Client: My target is RimM, a ribosome maturation factor from Pseudomonadota, and I have a 92-residue minibinder.

Target: MNKKIPIAKVISAFGIKGEVKLAVYSKEPQKIEKYQLFYASGDLLKLKFSNKNKTVIGSANGDPMMIAKIDGVDDRNKAEELRGIEIFTERDNFSKTKKNEFYYVDLVGLDVLNMNSQKIGKVINVYDYGAGGVIEVEFLLETLPKDYQRIENFPFKNAIFPEVNLAENFIMIDLLEGLLL

Starting design: MPDARKVSINNLSDREFILKFHEQLKIRENNPDFFDSIEELKRTIRLINKIEKKAKKSKWSKEFIRSLERLGKEAEKRLKKLEKEAEEEEEE

This is the structural model for those sequences.
């Protein structure tokens, strides 16, 4: 089965004729018009970028924001219903990463192991505000360390995460180095 | 060029991370569309609060800490605005 991964997110409606503002998870956002795109349901999604003269205005985590027209979304009410949804494509469209570089989709869902190789949690989210990545971990431990919450955020750095092993589906965390954000 | 969101593991110190995060918040403050999602804004506020707490316990200037506090208050103001807009949509 070909894995589908998020490539864009609907931020808001734009205007009154059903256009949307998208955060596109690519430095070349126009390329996604060439991809086969899907709703989370797996239904096909067709879009066109409708505002070629506007520059990228801003971003979250460095993602360009673009104005698009989605087929079947013809008024502002329908566009607003899409706020917060993600748009998906197939993993096969993605290039190989550099050695210390990881796609979000490959990190989310990893088992989190302590330094004794015991599973203590899962990666549930990844984000980046331009300052380096932040890994969100949900701990599965019955008893949490003092001052730890069930869901904690850690800077994505080598001292905290000495090993990332995608082939075996885990990331190792050194809790002695784990400084909370 | 990457086709999807990626992140790199790094060797930044806590101080370097905090400085870079603060700079990015100031840049994003001048772009009102940066915090369009309630979920994203809540995560940002939680991060600001944790970094502020850490900064108060270490050798950070009072001016820097006040800047973090201001950015946090501005983010909270924007969150309340988005939550109010969401409530108004539900009433229709």
């Amino acid at each position: 089965m070909n894995k589908k991964i998020p490539i864009a997110k609907v931020i808001s409606a734009f205007g009154i004729k059903g256009e949307v503002k998208l955060a596109v998870y690519s430095k070349e956002p126009q390329k996604i018009e060439k991809y086969q795109l899907f709703y989370a349901s797996g239904d096909l999604l067709k879009l066109k970028f409708s505002n070629k003269n506007k520059t990228v205005i801003g971003s979250a985590n460095g993602d360009p924001m673009m104005i698009a027209k989605i087929d079947g979304v013809d008024d502002r009410n329908k566009a607003e219903e899409l706020r917060g949804i993600e748009i998906f494509t197939e993993r096969d469209n993605f290039s190989k990463t550099k050695k210390n570089e990881f796609y979000y989709v490959d990190l989310v869902g990893l088992d989190v192991l302590n330094m004794n190789s015991q599973k203590i949690g899962k990666v549930i989210n990844v984000y980046d505000y331009g300052a380096g990545g932040v890994i969100e971990v949900e701990f599965l431990l019955e008893t949490l360390p003092k001052d730890y919450q069930r869901i904690e955020n850690f800077p994505f750095k080598n001292a905290i995460f000495p090993e990332v092993n995608l082939a075996e589906n885990f990331i190792m965390i050194d809790l002695l180095e784990g400084l909370l954000l | 060029m990457p086709d999807a969101r990626k992140v790199s593991i790094n060797n930044l110190s806590d101080r370097e991370f905090i400085l870079k995060f603060h700079e990015q918040l100031k840049i994003r403050e001048n772009n009102p569309d940066f915090f369009d999602s309630i979920e994203e804004l809540k995560r940002t506020i939680r991060l600001i609060n944790k970094i502020e707490k850490k900064a108060k316990k270490s050798k950070w200037s009072k001016e820097f800490i006040r800047s973090l506090e201001r950015l946090g208050k501005e983010a909270e103001k924007r969150l309340k605005k988005l939550e109010k807009e969401a409530e108004e949509e539900e009433e229709e």

How does it sit?

Consultant: The binder's N-terminal segment, with a short strand, pairs with the backbone of target N100, F102 and Y104. Its first and second helices flank target Y129, with the first also reaching A131 and V134. All structures and effects here are computed, with variants judged by comparing modelled interfaces rather than by measurement.

Client: What do the loop replacements L12→Q and F34→E do?

Consultant: L12 makes a backbone hydrogen bond to target K157, and F34 rests on target S59. The variant is predicted to be neutral, so the starting design remains the current lead. Q12 keeps that bond and adds one to target A131, while E34 loses contact. Neither hydrophobic side chain seems essential.

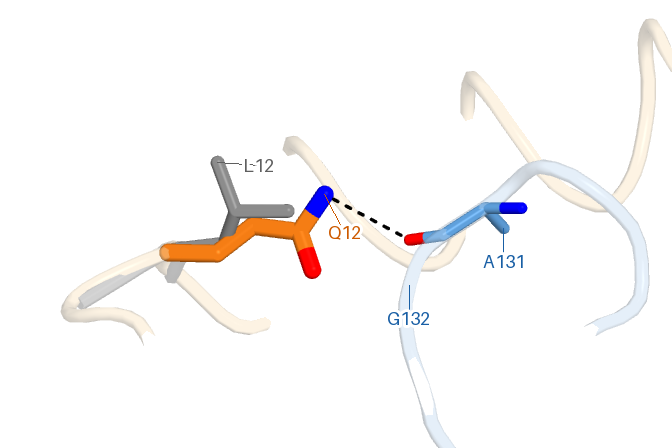
L12→Q near target A131 and G132, with the old side chain gray, the new one orange and target residues blue. The close-ups each come from a single predicted structure, whose polar contacts are dashed; the text goes by what most predictions agree on, which may be fewer bonds.

Client: And F17→N, in the first helix?

Consultant: F17 lies against target A131, V134 and L181. The variant is a far poorer predicted binder, and cannot be placed reliably on the target. A small polar amide probably cannot cover this nonpolar patch as a ring does.

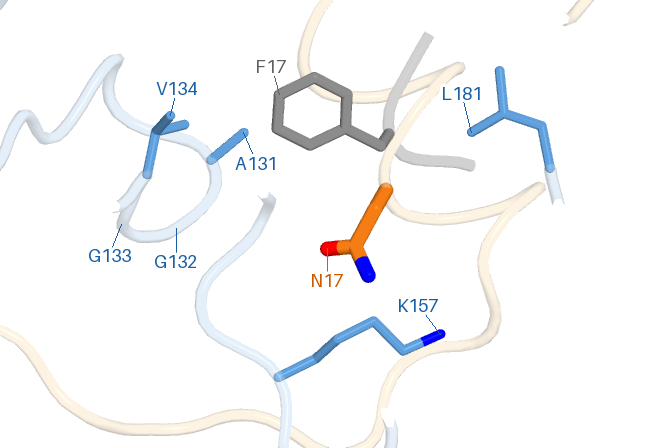
F17→N with target A131, V134, K157 and L181.

Client: How about V7→Y with S8→R, in the strand?

Consultant: V7 nestles against target Y104, V126 and F156, while S8 only grazes the target. The pair underperforms in silico. Y7 reaches further, to target L107, Y127 and D128, but R8 sits near the similarly charged target K98. Crowding or repulsion could be responsible.

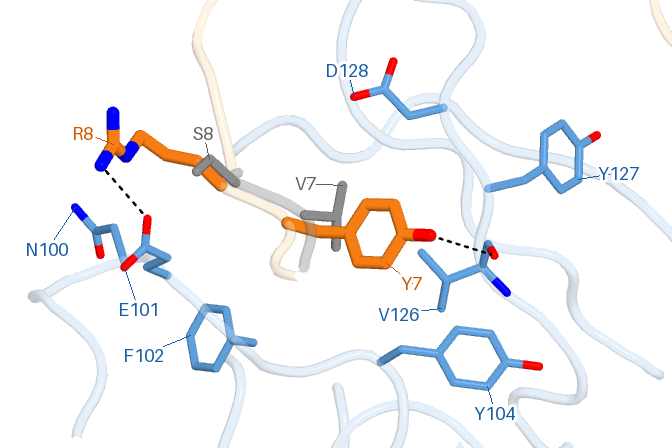
V7→Y and S8→R with target E101, F102, Y104 and V126.

Client: What about D36→I and L47→N?

Consultant: Loop residue D36 brushes target I11, and L47, in the second helix, leans on target Y129 and L181. The predicted effect is negative. I36 finds no lasting partner, and N47 hydrogen-bonds to target Y127 and Y129. Those bonds may not repay the lost hydrophobic packing, though either replacement could contribute.

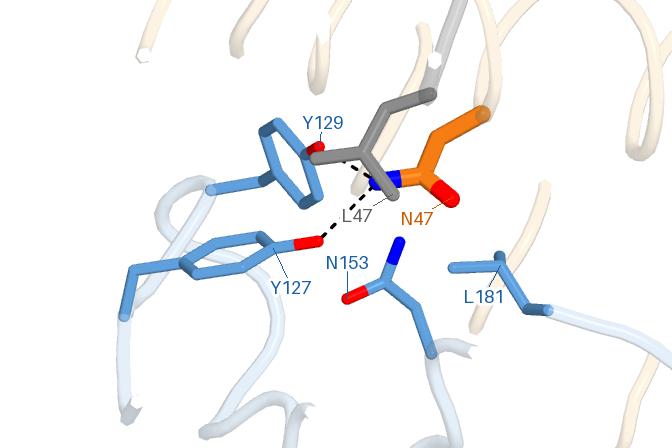
L47→N among target Y127, Y129, N153 and L181.

Client: And D3→T, near the N-terminus?

Consultant: D3 sits close to target E28, another negative charge. This variant is a better predicted binder and becomes the current lead. T3 contacts target P6 and Y25 and bonds backbone to backbone with V105, while binder P2 settles against target V105 and V108. Removing the repulsion likely lets the tail lie down.

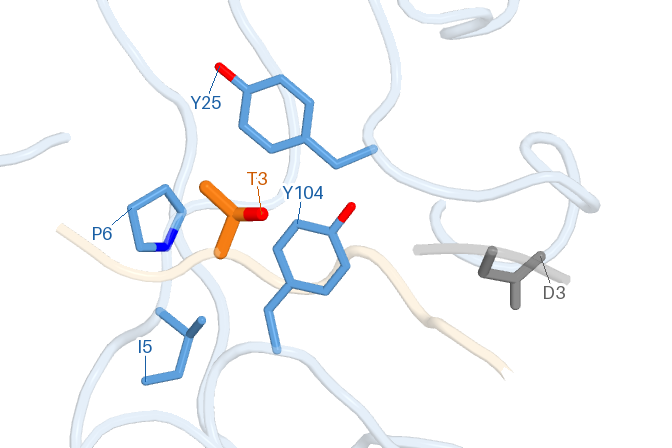
D3→T near target P6, Y25 and Y104, with the old binder superposed on the new pose.

Client: What does Q24→F do?

Consultant: Q24, in the first helix, lies over target Y129 and G130. The replacement makes little predicted difference and is not kept. F24 touches only Y129, which binder T44 stops packing against, so the ring may merely trade one contact for another.

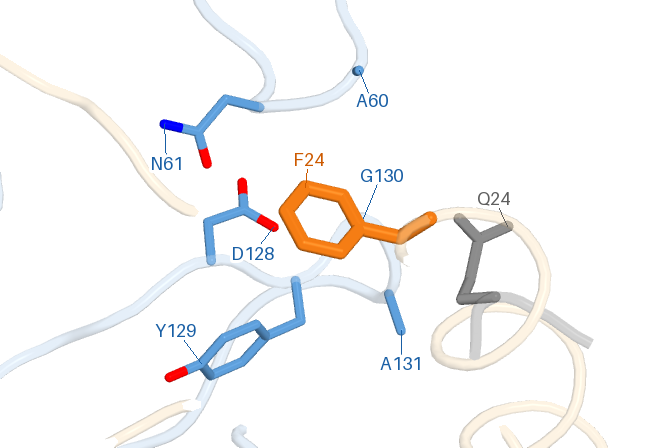
Q24→F beside target Y129, G130 and A131.

Client: How do R5→E and F17→Y fare?

Consultant: In the current lead, R5 contacts target Y25 and Y104 and forms a salt bridge with D63. F17 covers target A131, V134, P155 and L181. Together the replacements are predicted to be deleterious. E5 loses the bridge and Y25, and Y17 loses V134. The reversed charge or the added hydroxyl could explain it.

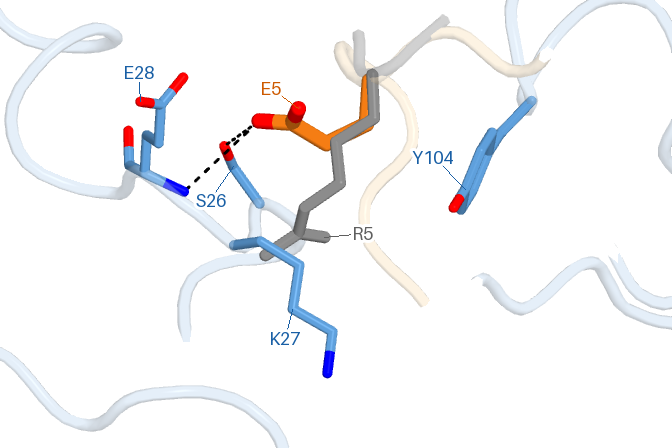
R5→E near target K27, E28 and Y104, with the old binder superposed on the new pose.

Client: And I9→L, just past the strand?

Consultant: I9 tucks against target N100, F156, K157, N158 and F161. The predicted effect is negligible, and I9 stays. Leucine exchanges target F161 for F102 and keeps the backbone bond to N100, suggesting that either aliphatic shape fits.

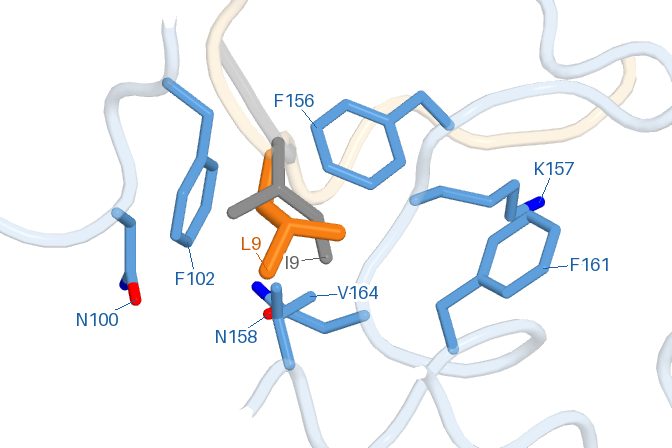
I9→L among target N100, F102, F156 and F161.

Client: What about F17→W with E40→F?

Consultant: F17 occupies its nonpolar patch, while E40, in the second helix, hardly reaches target N61. This variant outperforms in silico and becomes the current lead. W17 contacts target V134, P155 and K157, and F40 meets target Y127 and Y129. Binder R43 also gains a salt bridge to target E136. Both rings plausibly bury more surface, but their contributions cannot be separated.

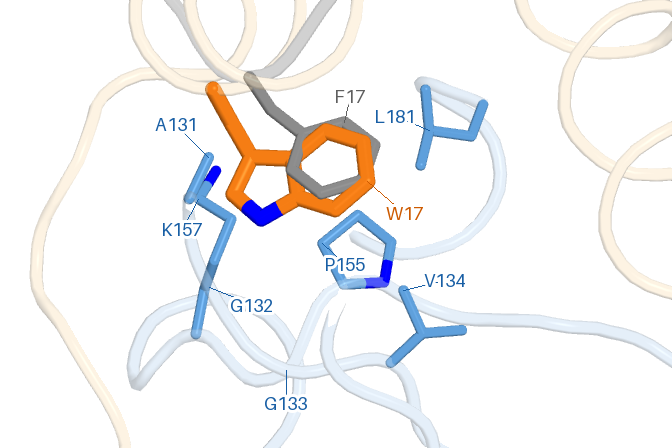
F17→W with target V134, P155, K157 and L181.

Client: And F21→M with R43→E?

Consultant: F21, in the first helix, rests on target Y129. R43, in the second, touches target Y127 and pairs with E136. The predicted effect is strongly negative. Neither new residue holds a contact. Losing a ring beside target Y129 and putting an acid near target E136 may both hurt.

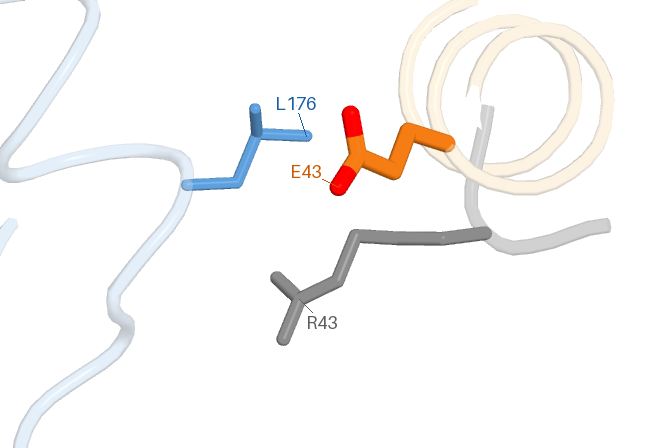
R43→E with target L176, the old binder superposed on the new pose.

Client: What happens with V7→H and F40→A?

Consultant: V7 sits against target Y104 and F156, and F40 against target Y127 and Y129. The result is a poorer predicted binder. H7 keeps its backbone pairing but loses F156, and A40 only skims Y129. Reduced hydrophobic packing at either site is a likely cause.

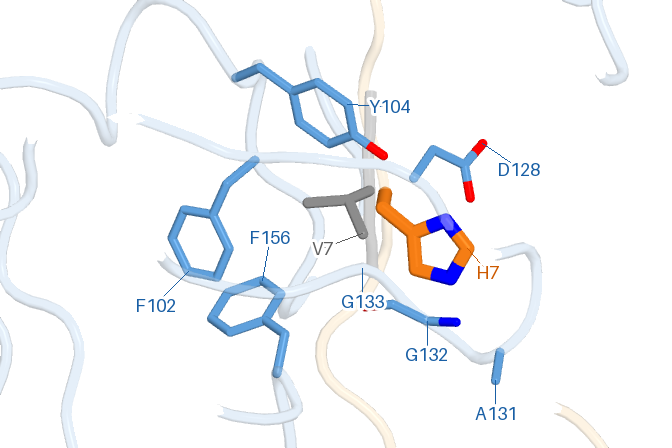
V7→H near target F102, Y104, G132 and F156.

Client: How about S8→N and Q24→M?

Consultant: S8 makes only glancing contact, and Q24 now lies on target G130 and A131. The variant performs about equally in silico, so the current lead stands. N8 picks up target E101 and M24 adds target Y129, but these contacts apparently matter little.

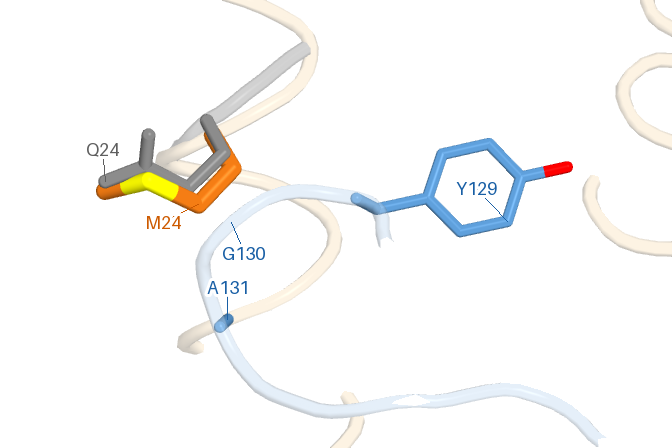
Q24→M over target Y129, G130 and A131.

Client: And I18→F, in the first helix?

Consultant: I18 has no consistent contact with the target. The replacement is predicted to be neutral and is left behind. F18 has none either, so the ring presumably adds nothing to the interface.

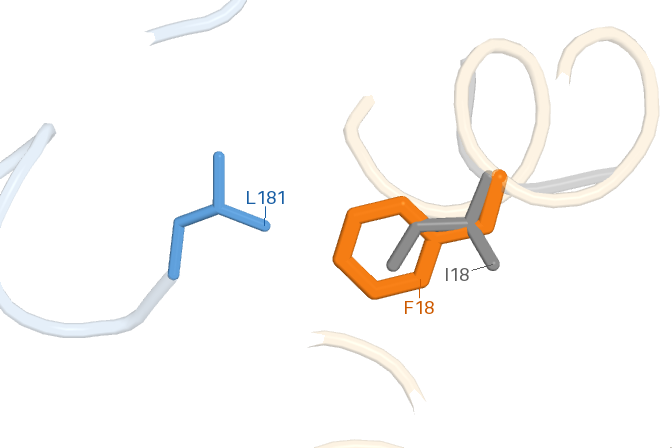
I18→F with target L181.

Client: What does the loop replacement N10→Q do?

Consultant: N10 bonds backbone to backbone with target F156 and N158. Predicted binding is essentially unchanged, and N10 stays. Q10 preserves both bonds and touches target G132, while binder N11 loses target N158. The backbone probably does the main work here.

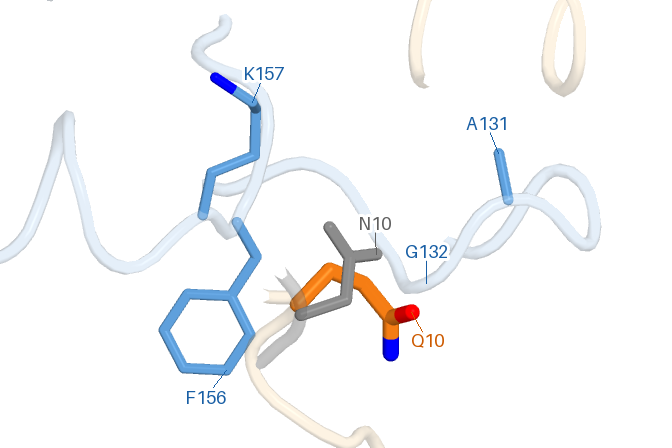
N10→Q near target A131, G132, F156 and K157.

Client: What about W17→F with K20→L?

Consultant: W17 contacts target V134, P155 and K157, and K20, a helical turn away, rests on target A131. The pair underperforms by a wide margin in silico. F17 has no stable contact and L20 just grazes target I160, suggesting a displaced helix. Phenylalanine served at 17 in earlier leads, so K20→L or the combination may be responsible, but the contacts do not settle it.

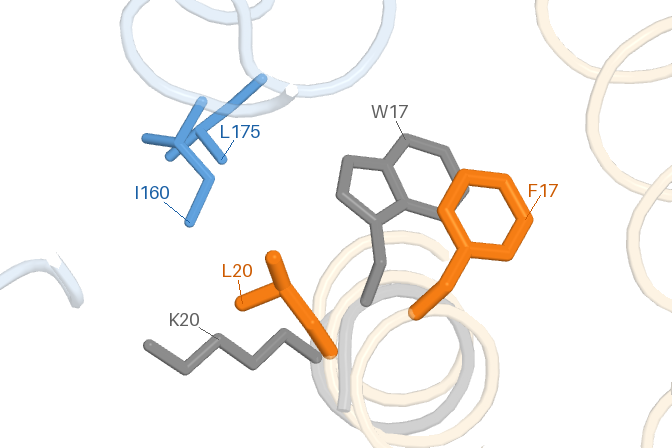
W17→F and K20→L with target I160 and L175, the old binder superposed on the new pose.

Client: And P2→A with R43→V?

Consultant: P2 touches target V105 and V108, while R43 has target Y127 and its bridge to E136. The variant is predicted to be beneficial and becomes the current lead. A2 keeps the same partners. V43 fits against target Y127, Y129 and N153, and binder R46 gains a hydrogen bond to N153. A compact side chain may let the helix sit closer, although A2 could share the credit.

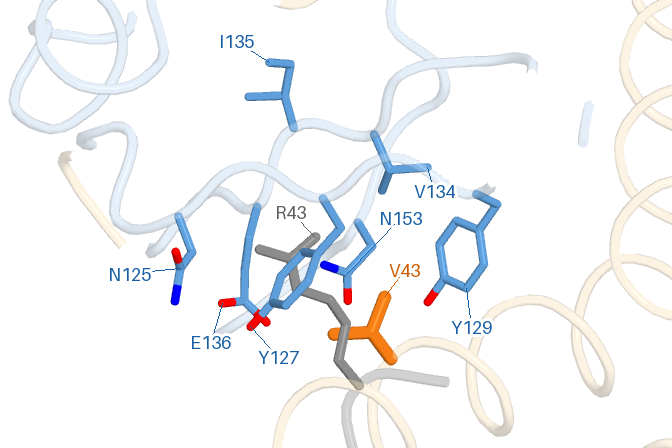
R43→V among target Y127, Y129, E136 and N153.

Client: How do V43→E and K54→V fare?

Consultant: V43 lies against target Y127, Y129 and N153, and K54, further along that helix, against target L180 and L181. The predicted effect is negative, so neither is kept. V54 retains both leucines. E43 hydrogen-bonds to target N153 but loses Y129 and sits near the acidic E136. Repulsion would fit both variants with glutamate here, though neither isolates it.

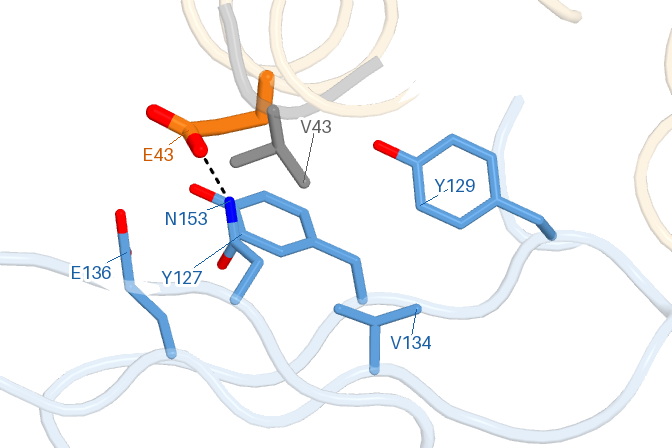
V43→E beside target Y127, Y129, E136 and N153.

Client: Which design comes out best overall?

Consultant: The one carrying P2→A, D3→T, F17→W, E40→F and R43→V. It is a far better predicted binder than the start, with a confidently modelled interface.

Final design: MATARKVSINNLSDREWILKFHEQLKIRENNPDFFDSIEFLKVTIRLINKIEKKAKKSKWSKEFIRSLERLGKEAEKRLKKLEKEAEEEEEE

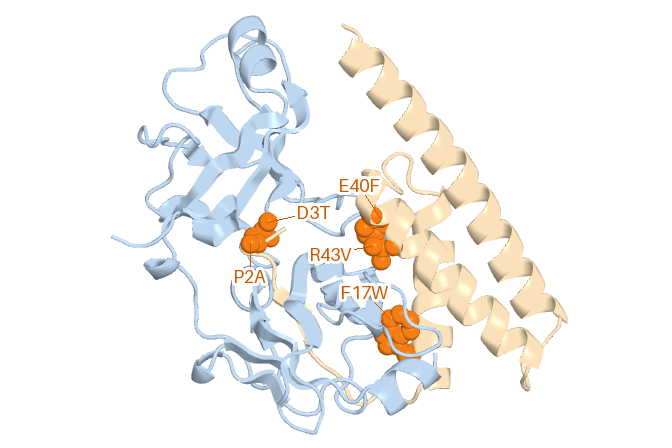
The final complex, with the target pale blue, the binder pale orange and side chains that differ from the start as orange spheres.

Client: So what does this target want from a binder?

Consultant: The predictions favor an extended N-terminal segment whose backbone pairs with target N100 to V105, F156 and N158. Along it, they favor uncharged threonine at binder position 3, arginine at 5 near target D63, compact valine at 7, and isoleucine or leucine at 9.

On the helices, they favor an aromatic at binder position 17 over target V134 and P155, with tryptophan in the best design, and keeping K20. Target Y129 is best surrounded by hydrophobic side chains, here binder F21, F40, V43 and L47. Binder positions 8, 10, 12, 18, 24 and 34 appear more forgiving.

The predictions argue against a small polar residue at binder position 17. More tentatively, since most come from paired replacements, they also disfavor asparagine at 47, bulky polar rings at 7, and acids at 3, 5 or 43, which lie near the target's own acidic residues.